# Substitutions in a minibinder against pyrimidine dimer DNA glycosylase

A helical arginine, with a glutamate as its immediate neighbour, is the most distinctive residue of the site examined on pyrimidine dimer DNA glycosylase/DNA-(apurinic or apyrimidinic site) lyase. A 74-residue minibinder was varied against this target.

Target sequence: MRLWHKDLIDVLPRQQLLAQWRELCSIYSKEDRHILINFIYDYPPNHFYTYSLLVIDEMRKRGYKISESSYKRFTDYFQNRKFKKINIQTLYNNKMNDRYLYQCYHNLQEKYDCNSIKEFEWALIENKLKEKITVTEK

Starting binder sequence: QYLSMEEQFQELLENFSEEDRKKIEELFKILREAEGDESFPDYLATKKFMRELKKRYGDERLYQRLMFLFDFFQ

Folding the sequences together gives this model.
Amino acid sequence: MRLWHKDLIDVLPRQQLLAQWRELCSIYSKEDRHILINFIYDYPPNHFYTYSLLVIDEMRKRGYKISESSYKRFTDYFQNRKFKKINIQTLYNNKMNDRYLYQCYHNLQEKYDCNSIKEFEWALIENKLKEKITVTEK
Amino acid sequence: QYLSMEEQFQELLENFSEEDRKKIEELFKILREAEGDESFPDYLATKKFMRELKKRYGDERLYQRLMFLFDFFQ
């Protein structure tokens, strides 16, 4: 279990985006206390609020259903307060660095190699990585 | 030489009773086929069941392998 890198949210395969939302809902319900996600508590809460909105917005953009009860769990977790969203470049900046991006990419690559990610989904991931790393590369 | 993730899943399931294996397969299938968040109760039930299996079998390595495959398939 992990939070996928912020720059991958808009290109996550369907299965991984849906799973990411389920993991967020588990955190809102206090059902899951995994050590691999405990880093979210090292940052001001507007980071987690912003990350949650990235996932929600992508779910909605794709037409994936978010139930009223799940959305209520999200808003209740933040005590119905609207935190100031942060710039995506600063979102989890030390944690979600380029090394973390590559770790997430290789995890998705394993899934692709096992035929659990469709070709068009993998193409989006590949293009995102090329755009992020190739500007000054030889 | 390397087993596929599906093959690793089937091999792992051999360590469980037939009843437990069938329930693991059913719960994982529901989550893998979900198209929205209506499956969230099934997700919670799966996490709870995996904790029950950890206690029932008393095998930390078996539990970690199950969690790895669970995270992989979702």

All structures and effects on binding were computed rather than measured, and may be mistaken. A script chose the substitutions and applied each set to the running best. Initially this was the starting design, which could not be placed reliably on the target.

## Y43K/L44Q

Adjacent aromatic and aliphatic residues in binder helix 3, neither with an assignable contact, became lysine and glutamine. Relative to the running best, predicted binding deteriorated. The mutant also lacked a dependable placement, so no contact explained the decline, and it was discarded.

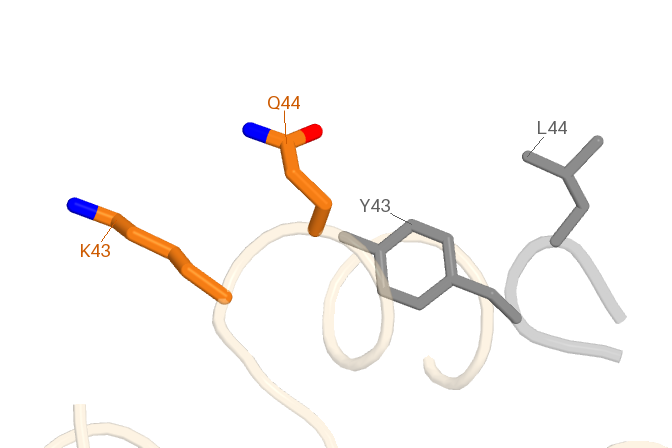
Y43K/L44Q, with the old binder laid onto the new pose, old side chains in gray and new ones in orange; target residues, otherwise blue, were too distant to draw. Each close-up shows one of several predicted models, with close polar atoms joined by dashes; the discussion ignores those that don't recur across predictions.

## A34Q/F40V

Binder A34 in helix 2 became a longer, polar glutamine, and F40 in helix 3 a smaller valine. Neither had a known partner. The modelled affinity fell. With the complex still undefined, the added amide and the lost ring could not be judged separately, and neither was kept.

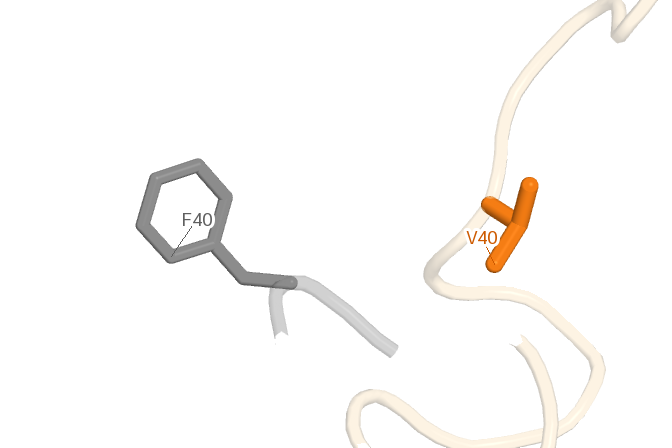
F40V, with the old binder laid onto the new pose and no target residue near enough to draw.

## Y43F/M67Q

This mutant removed the hydroxyl of binder Y43 and put an amide in place of the thioether of M67 in helix 4, both positions without established contacts. The prediction was a regression from the running best. No trustworthy binding mode emerged to suggest why.

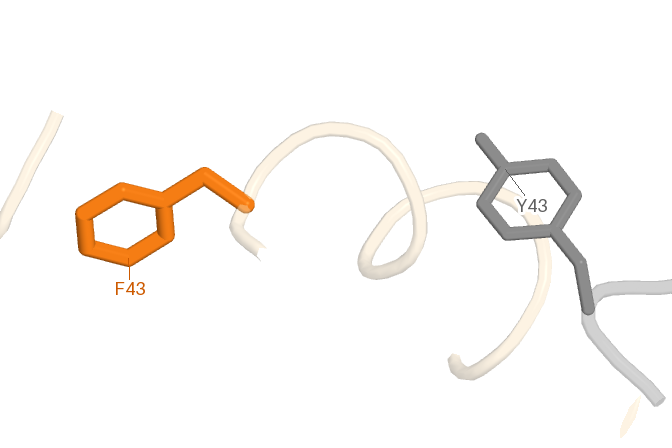
Y43F, with the old binder superposed on the new pose and no target residue within drawing range.

## E11K/G36N/S39V

The charge of binder E11 in helix 1 was reversed, while loop residues G36 and S39 gained bulk. Their original partners were unknown. For the binder carrying these substitutions, computed association was disfavored relative to the running best. A less flexible loop might have contributed, but the placement was too uncertain to tell.

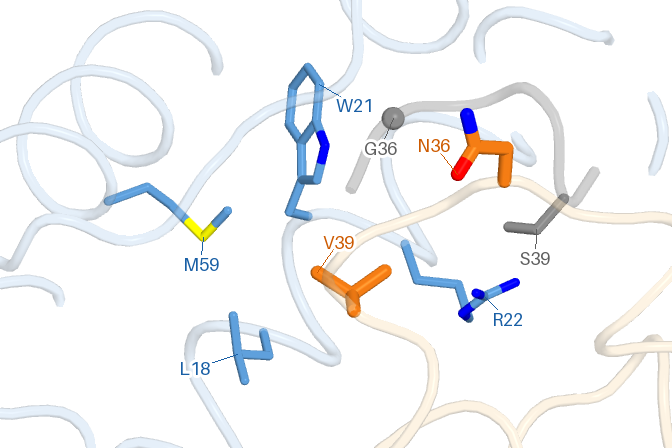
S39V and G36N with target L18, W21, R22 and M59, the old binder laid onto the new pose.

## E35F/Y43T

An aromatic ring replaced the acid at binder loop position 35, and Y43 was shortened to threonine. Neither original residue had a defined contact. In this mutant, the predicted interaction was weaker than in the running best, and the geometry stayed unresolved. Lysine, phenylalanine and threonine at position 43 had now all accompanied declines, suggesting a preference for tyrosine, although none was tested alone.

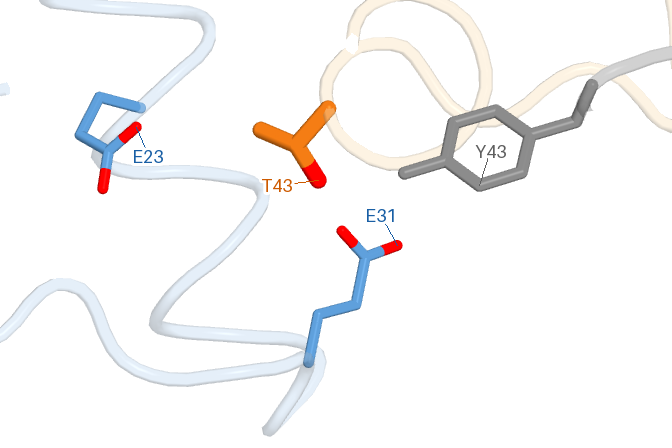
Y43T with target E23 and E31, the old binder laid onto the new pose.

## D37L/E38H/D71G

The binder lost the carboxylates of loop residues D37 and E38 and of D71 in helix 4, none yet linked to a target residue. The mutant was expected to bind less tightly than the running best. No reliable interface was obtained, so lost charge and a helix loosened by glycine remained only possible causes.

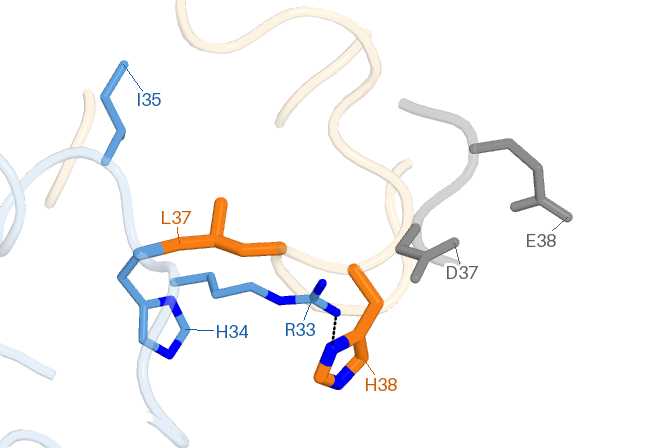
D37L and E38H with target R33, H34 and I35, the old binder laid onto the new pose.

## K47D/R51H

Basic residues K47 and R51 in binder helix 3, whose partners were undetermined, became aspartate and histidine. Modelled binding deteriorated against the running best. The helix had become more negative, but without a credible docking arrangement the loss could not be traced to any charge pair.

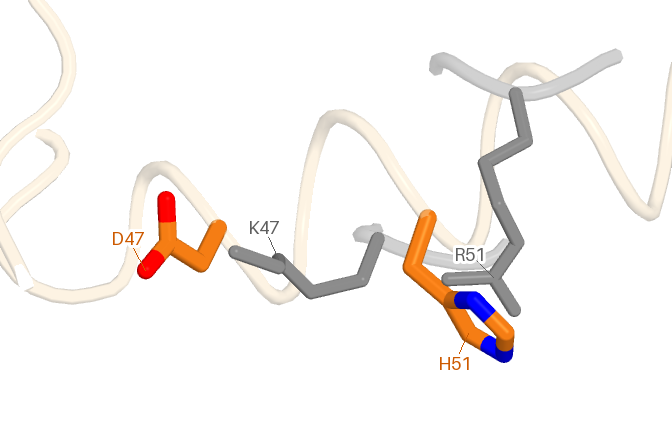
K47D/R51H, with the old binder laid onto the new pose and no target residue close enough to show.

## R32Y/R51K

Binder R32 in helix 2 became tyrosine, and R51 kept its charge as lysine. Neither arginine had an identifiable contact. Predicted affinity fell. The mutant's position on the target was too doubtful to explain this, and the starting design was retained.

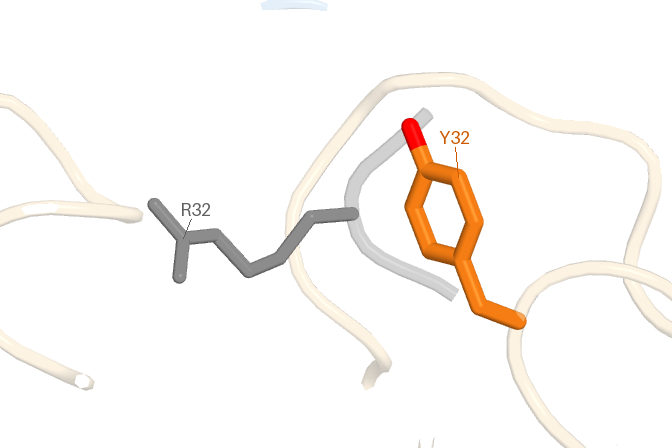
R32Y, with the old binder laid onto the new pose and no target residue nearby to draw.

## E35P/F72Y

Proline replaced binder loop residue E35, and F72 in helix 4 gained a hydroxyl. Contacts were undefined for both original residues. The computed result was essentially no change from the running best. Restricting the loop and making the ring more polar did not settle the binder's placement, and the pair was not carried forward.

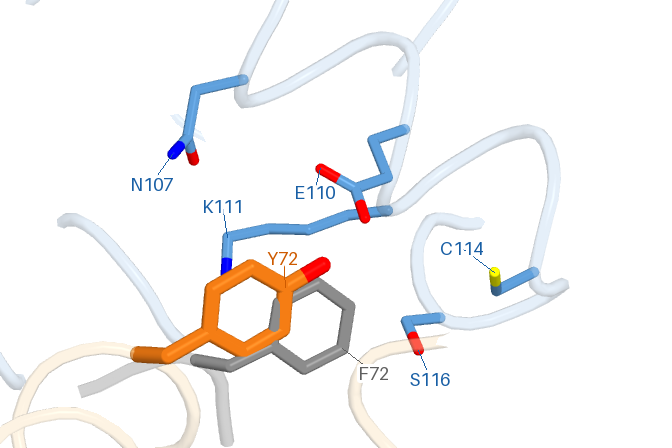
F72Y with target N107, E110, K111, C114 and S116.

## M5I/P41E

Binder M5 in helix 1 became isoleucine, and P41 in helix 3 became glutamate. Neither had an assignable partner. For this mutant, predicted association was favored over the running best.

The binder now adopted a well-defined position, with I5 resting against target C114 and E41 forming a salt bridge to target R73. These contacts may have helped to locate it, and replacing proline may also have altered the start of helix 3. The contributions were not separated, and both substitutions were carried forward.

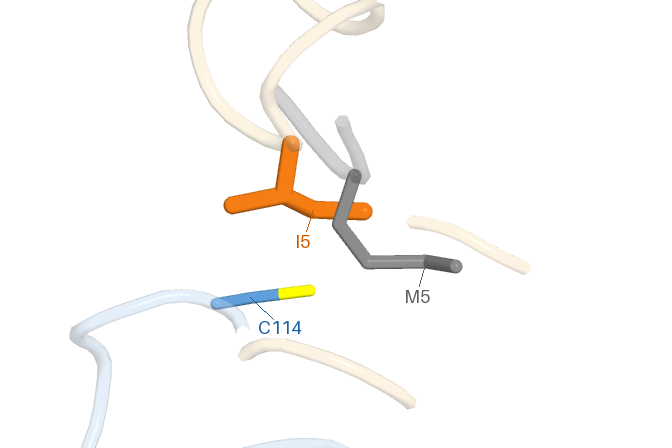
M5I with target C114.

## S4T/S39T

Two binder loop serines became threonine. S4 had made no persistent contact, whereas S39 had hydrogen-bonded to target R22. In this mutant, the modelled interaction was about as strong as in the running best.

T4 grazed target C114 and N115, and T39 only brushed R22. The serine's hydrogen bond therefore seemed to be worth little, unless the change at position 4 offset its loss. The mutant was not adopted.

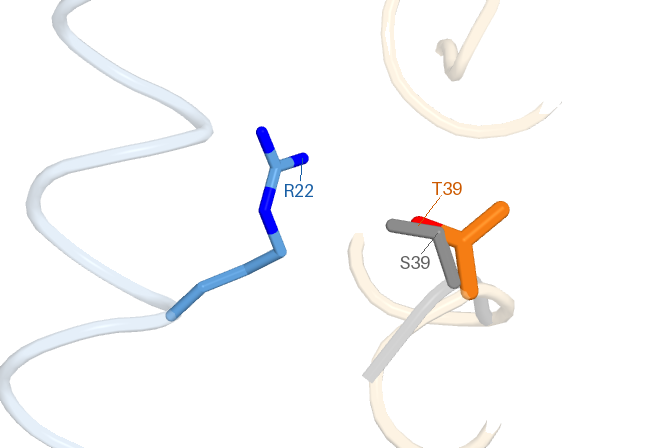
S39T with target R22.

## R32Q/L44E/Y57N

Before substitution, binder R32 had hydrogen-bonded through its backbone to target Q15, L44 had lain against target E31, and Y57 in helix 3 had made no lasting contact. The R32Q/L44E/Y57N mutant was expected to bind about as well as the running best.

E44 hydrogen-bonded to target S26 and paired with target K30, while binder Y43 gained a hydrogen bond to target E23. Q32 merely skimmed target R14 and Q15, and N57 found no steady partner. The gains may have balanced the losses, or the new polar bonds may have offered little over bonds to water. The running best was unchanged.

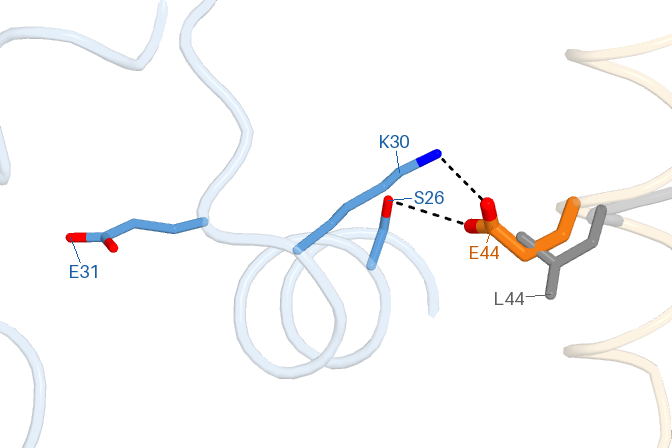
L44E with target S26, K30 and E31.

## D37N/L44E/F73L

This mutant neutralized binder D37, made L44 acidic and replaced the ring of F73 in helix 4 with leucine. D37 had hydrogen-bonded to target W21, S67 and S70, nestled against I66 and bonded backbone to backbone with K65. L44 had contacted target E31, and F73 had lightly touched target Q15. Relative to the running best, predicted binding improved greatly.

N37 made only glancing contact with target L18, R22 and K65. Its binder neighbours took over, G36 bonding to the K65 backbone and E38 engaging W21. E44 sat near the like charge of target E31, and L73 still just reached Q15. Links from binder S39, E41 and Q74 to target R22, R73 and Q16, respectively, were lost.

These contacts did not readily explain so large a gain. One possibility was that holding a charged aspartate against the target cost more in lost hydration than its hydrogen bonds repaid. All three substitutions were carried forward.

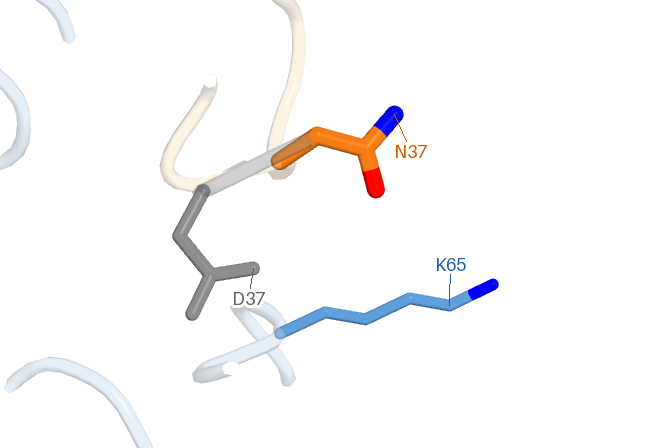
D37N with target K65, the old binder laid onto the new pose.

## L27Y/N37D/L73F

Binder L27 in helix 2, which had no steady contact, became tyrosine, and positions 37 and 73 reverted. N37 had grazed target L18, R22 and K65, and L73 had grazed Q15. The computed affinity fell sharply.

D37 rebuilt its network with target W21, K65, I66, S67 and S70, while binder G36 and E38 lost their holds there. Y27 stayed off the interface and F73 remained marginal. New contacts from binder E44, F72 and Q74 to target S26, S116 and Q16 did not compensate. Since E44 was still present, the earlier gain probably depended on N37, L73 or both, although Y27 could have disturbed the fold. The mutant was discarded.

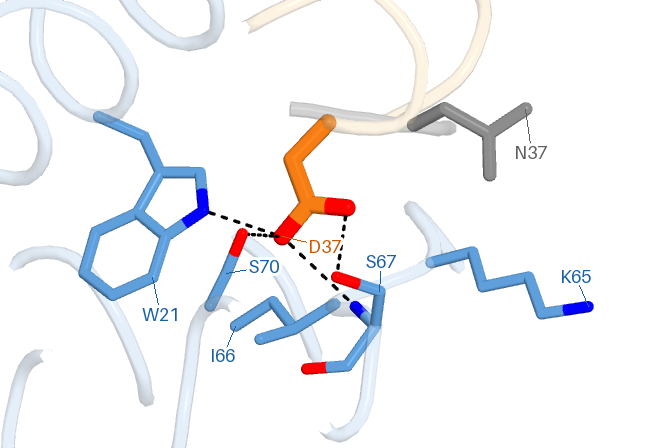
N37D with target W21, K65, I66, S67 and S70, the old binder laid onto the new pose.

## S39T/D42E

Binder S39, in slight contact with target R22, gained a methyl group, and D42 in helix 3, with no stable partner, was lengthened to glutamate. The prediction was an improvement on the running best.

Neither new residue added a contact, but the binder shifted. The backbone of G36 hydrogen-bonded to target R22, E38 lay against the same arginine, and N37 hydrogen-bonded to target R14. Bonds from binder A34, G36 and E38 to target R14, K65 and W21, respectively, disappeared. The benefit was plausibly indirect, arising as the loop gathered around R22. S39T had earlier appeared in a neutral mutant, but on another background, so D42E could not be given sole credit. Both were carried forward.

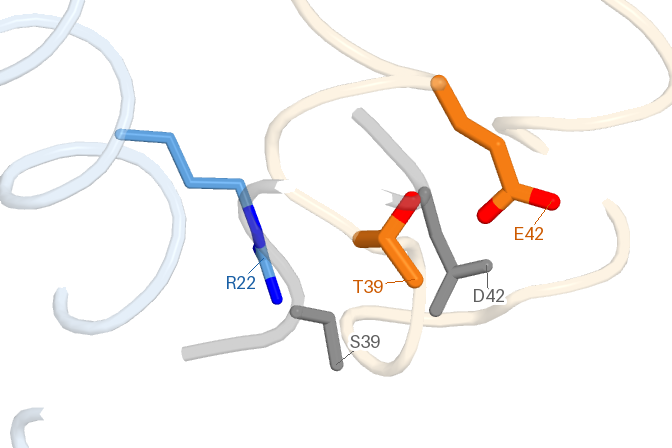
S39T/D42E with target R22.

## N37D/F40L

Binder N37, hydrogen-bonded to target R14, became aspartate. F40, seated against target R22, C25, S26 and R73, became leucine. For this mutant, modelled association was strongly disfavored relative to the running best.

The binder moved, and D37 returned to target W21 and the K65 to S70 segment. L40 no longer reached S26, and binder G36 and E38 lost their backbone bonds to R22, although binder A34, T39 and E44 gained polar links to target R14, R22 and R73. Aspartate had again accompanied a large decline, perhaps by drawing the loop into a less favorable arrangement, but the missing ring may have shared the blame. Neither substitution was kept.

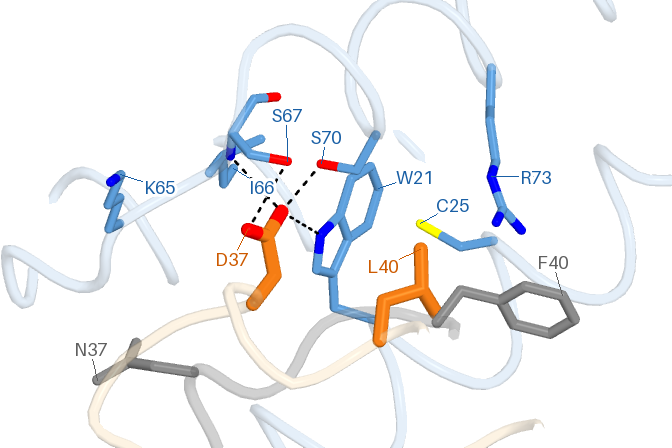
N37D/F40L with target W21, C25, K65, I66, S67, S70 and R73, the old binder laid onto the new pose.

## G36Y/M67T

Binder G36, whose backbone had bonded to target R22, became tyrosine. M67, which had leaned on target H34 and L36, became threonine. In this mutant, the predicted interaction was far weaker than in the running best.

In a shifted pose, Y36 lay against target Y64 and K65 and bonded to the K65 backbone, while T67 had no lasting contact. Binder N37 lost target R14, and E38 exchanged its salt bridge and packing with R22 for a hydrogen bond to W21. The backbones of binder R32 and A34 regained target Q15 and R14. Either the displaced loop or the lost nonpolar contact on helix 4 could have caused the decline, and the mutant was set aside.

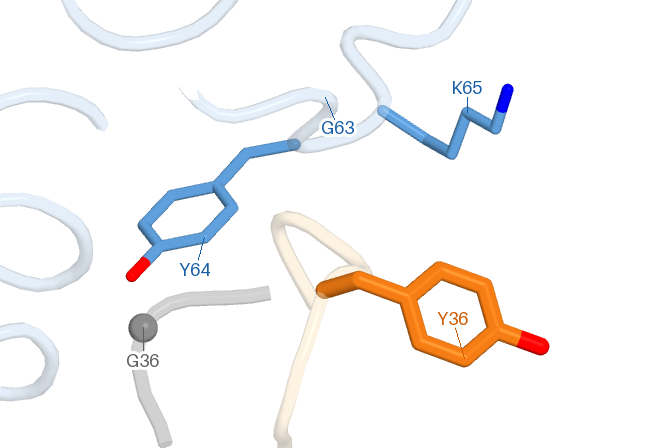
G36Y with target G63, Y64 and K65, the old binder laid onto the new pose.

## F40W/K47A

Binder F40, which had fitted against target R22, C25, S26 and R73, was enlarged to tryptophan. K47, which had formed salt bridges with target E23 and D32 and a hydrogen bond with S26, was cut back to alanine. The mutant was expected to bind far less tightly than the running best.

It could no longer be placed reliably, so no new contacts were assigned. The indole may have been too large for the site, or removing the lysine may have released an electrostatic anchor. Neither substitution was retained.

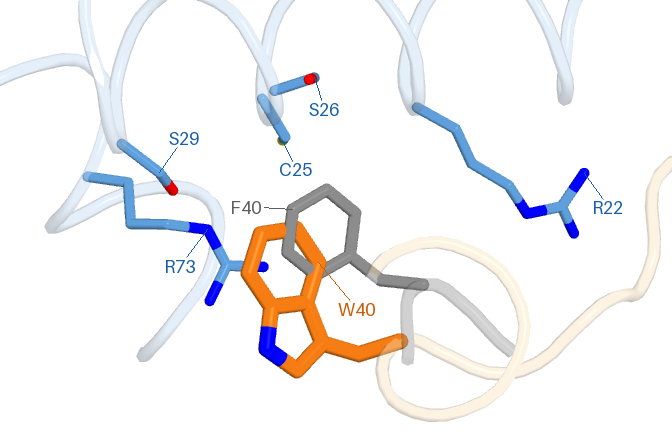
F40W with target R22, C25, S26, S29 and R73, the mutant laid onto the earlier design's pose.

## M5I/D37N/S39T/P41E/D42E/L44E/F73L

The best design overall combined these seven substitutions. It was predicted to bind far better than the starting design, through a confidently modelled interface.

Final binder sequence: QYLSIEEQFQELLENFSEEDRKKIEELFKILREAEGNETFEEYEATKKFMRELKKRYGDERLYQRLMFLFDFLQ

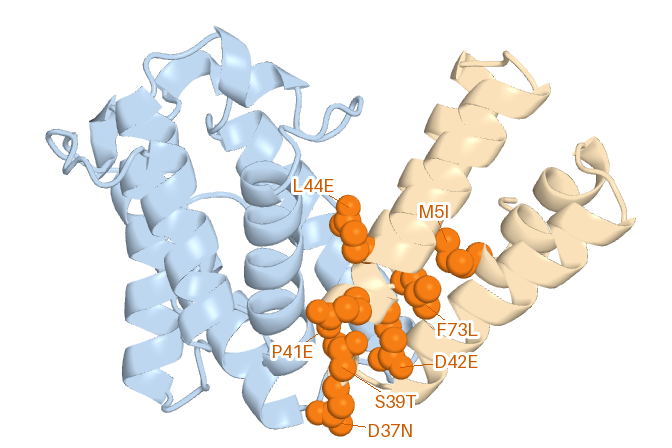
The whole final complex, with the target in pale blue, the binder in pale orange and side chains that differ from the start as orange spheres.

The predictions favored a binder built around target R22. In the binder loop, G36 offered it a backbone hydrogen bond and E38 a carboxylate, while neutral N37 bonded to target R14. Helix 3 set the rings of F40 and Y43 against the same arginine, with the tyrosine hydroxyl reaching target E23. Further along, binder E44 bonded to target S26, K47 paired with target E23 and D32, and R51 paired with D32 despite lying near target K30.

On helix 4, the favored design covered target H34, I35 and L36 with the largely nonpolar surface of Y63, Q64, M67 and F68. Acidic binder D71 paired with target R2, aromatic F72 lay along target E110 and K111, and the backbone of L73 and Q74 bonded to target Q15, with Q74 also reaching Q16. These roles were inferred from the modelled complex, since no substitution was tested alone.

The predictions disfavored mutants that restored aspartate at binder position 37, enlarged G36, or replaced F40, Y43, K47, R51 or M67. They also argued against choosing a residue for its contacts alone: the richly bonded D37 belonged to poorer designs than the sparsely bonded N37, and the best design directed its loop toward target R14 and R22 rather than W21 and K65.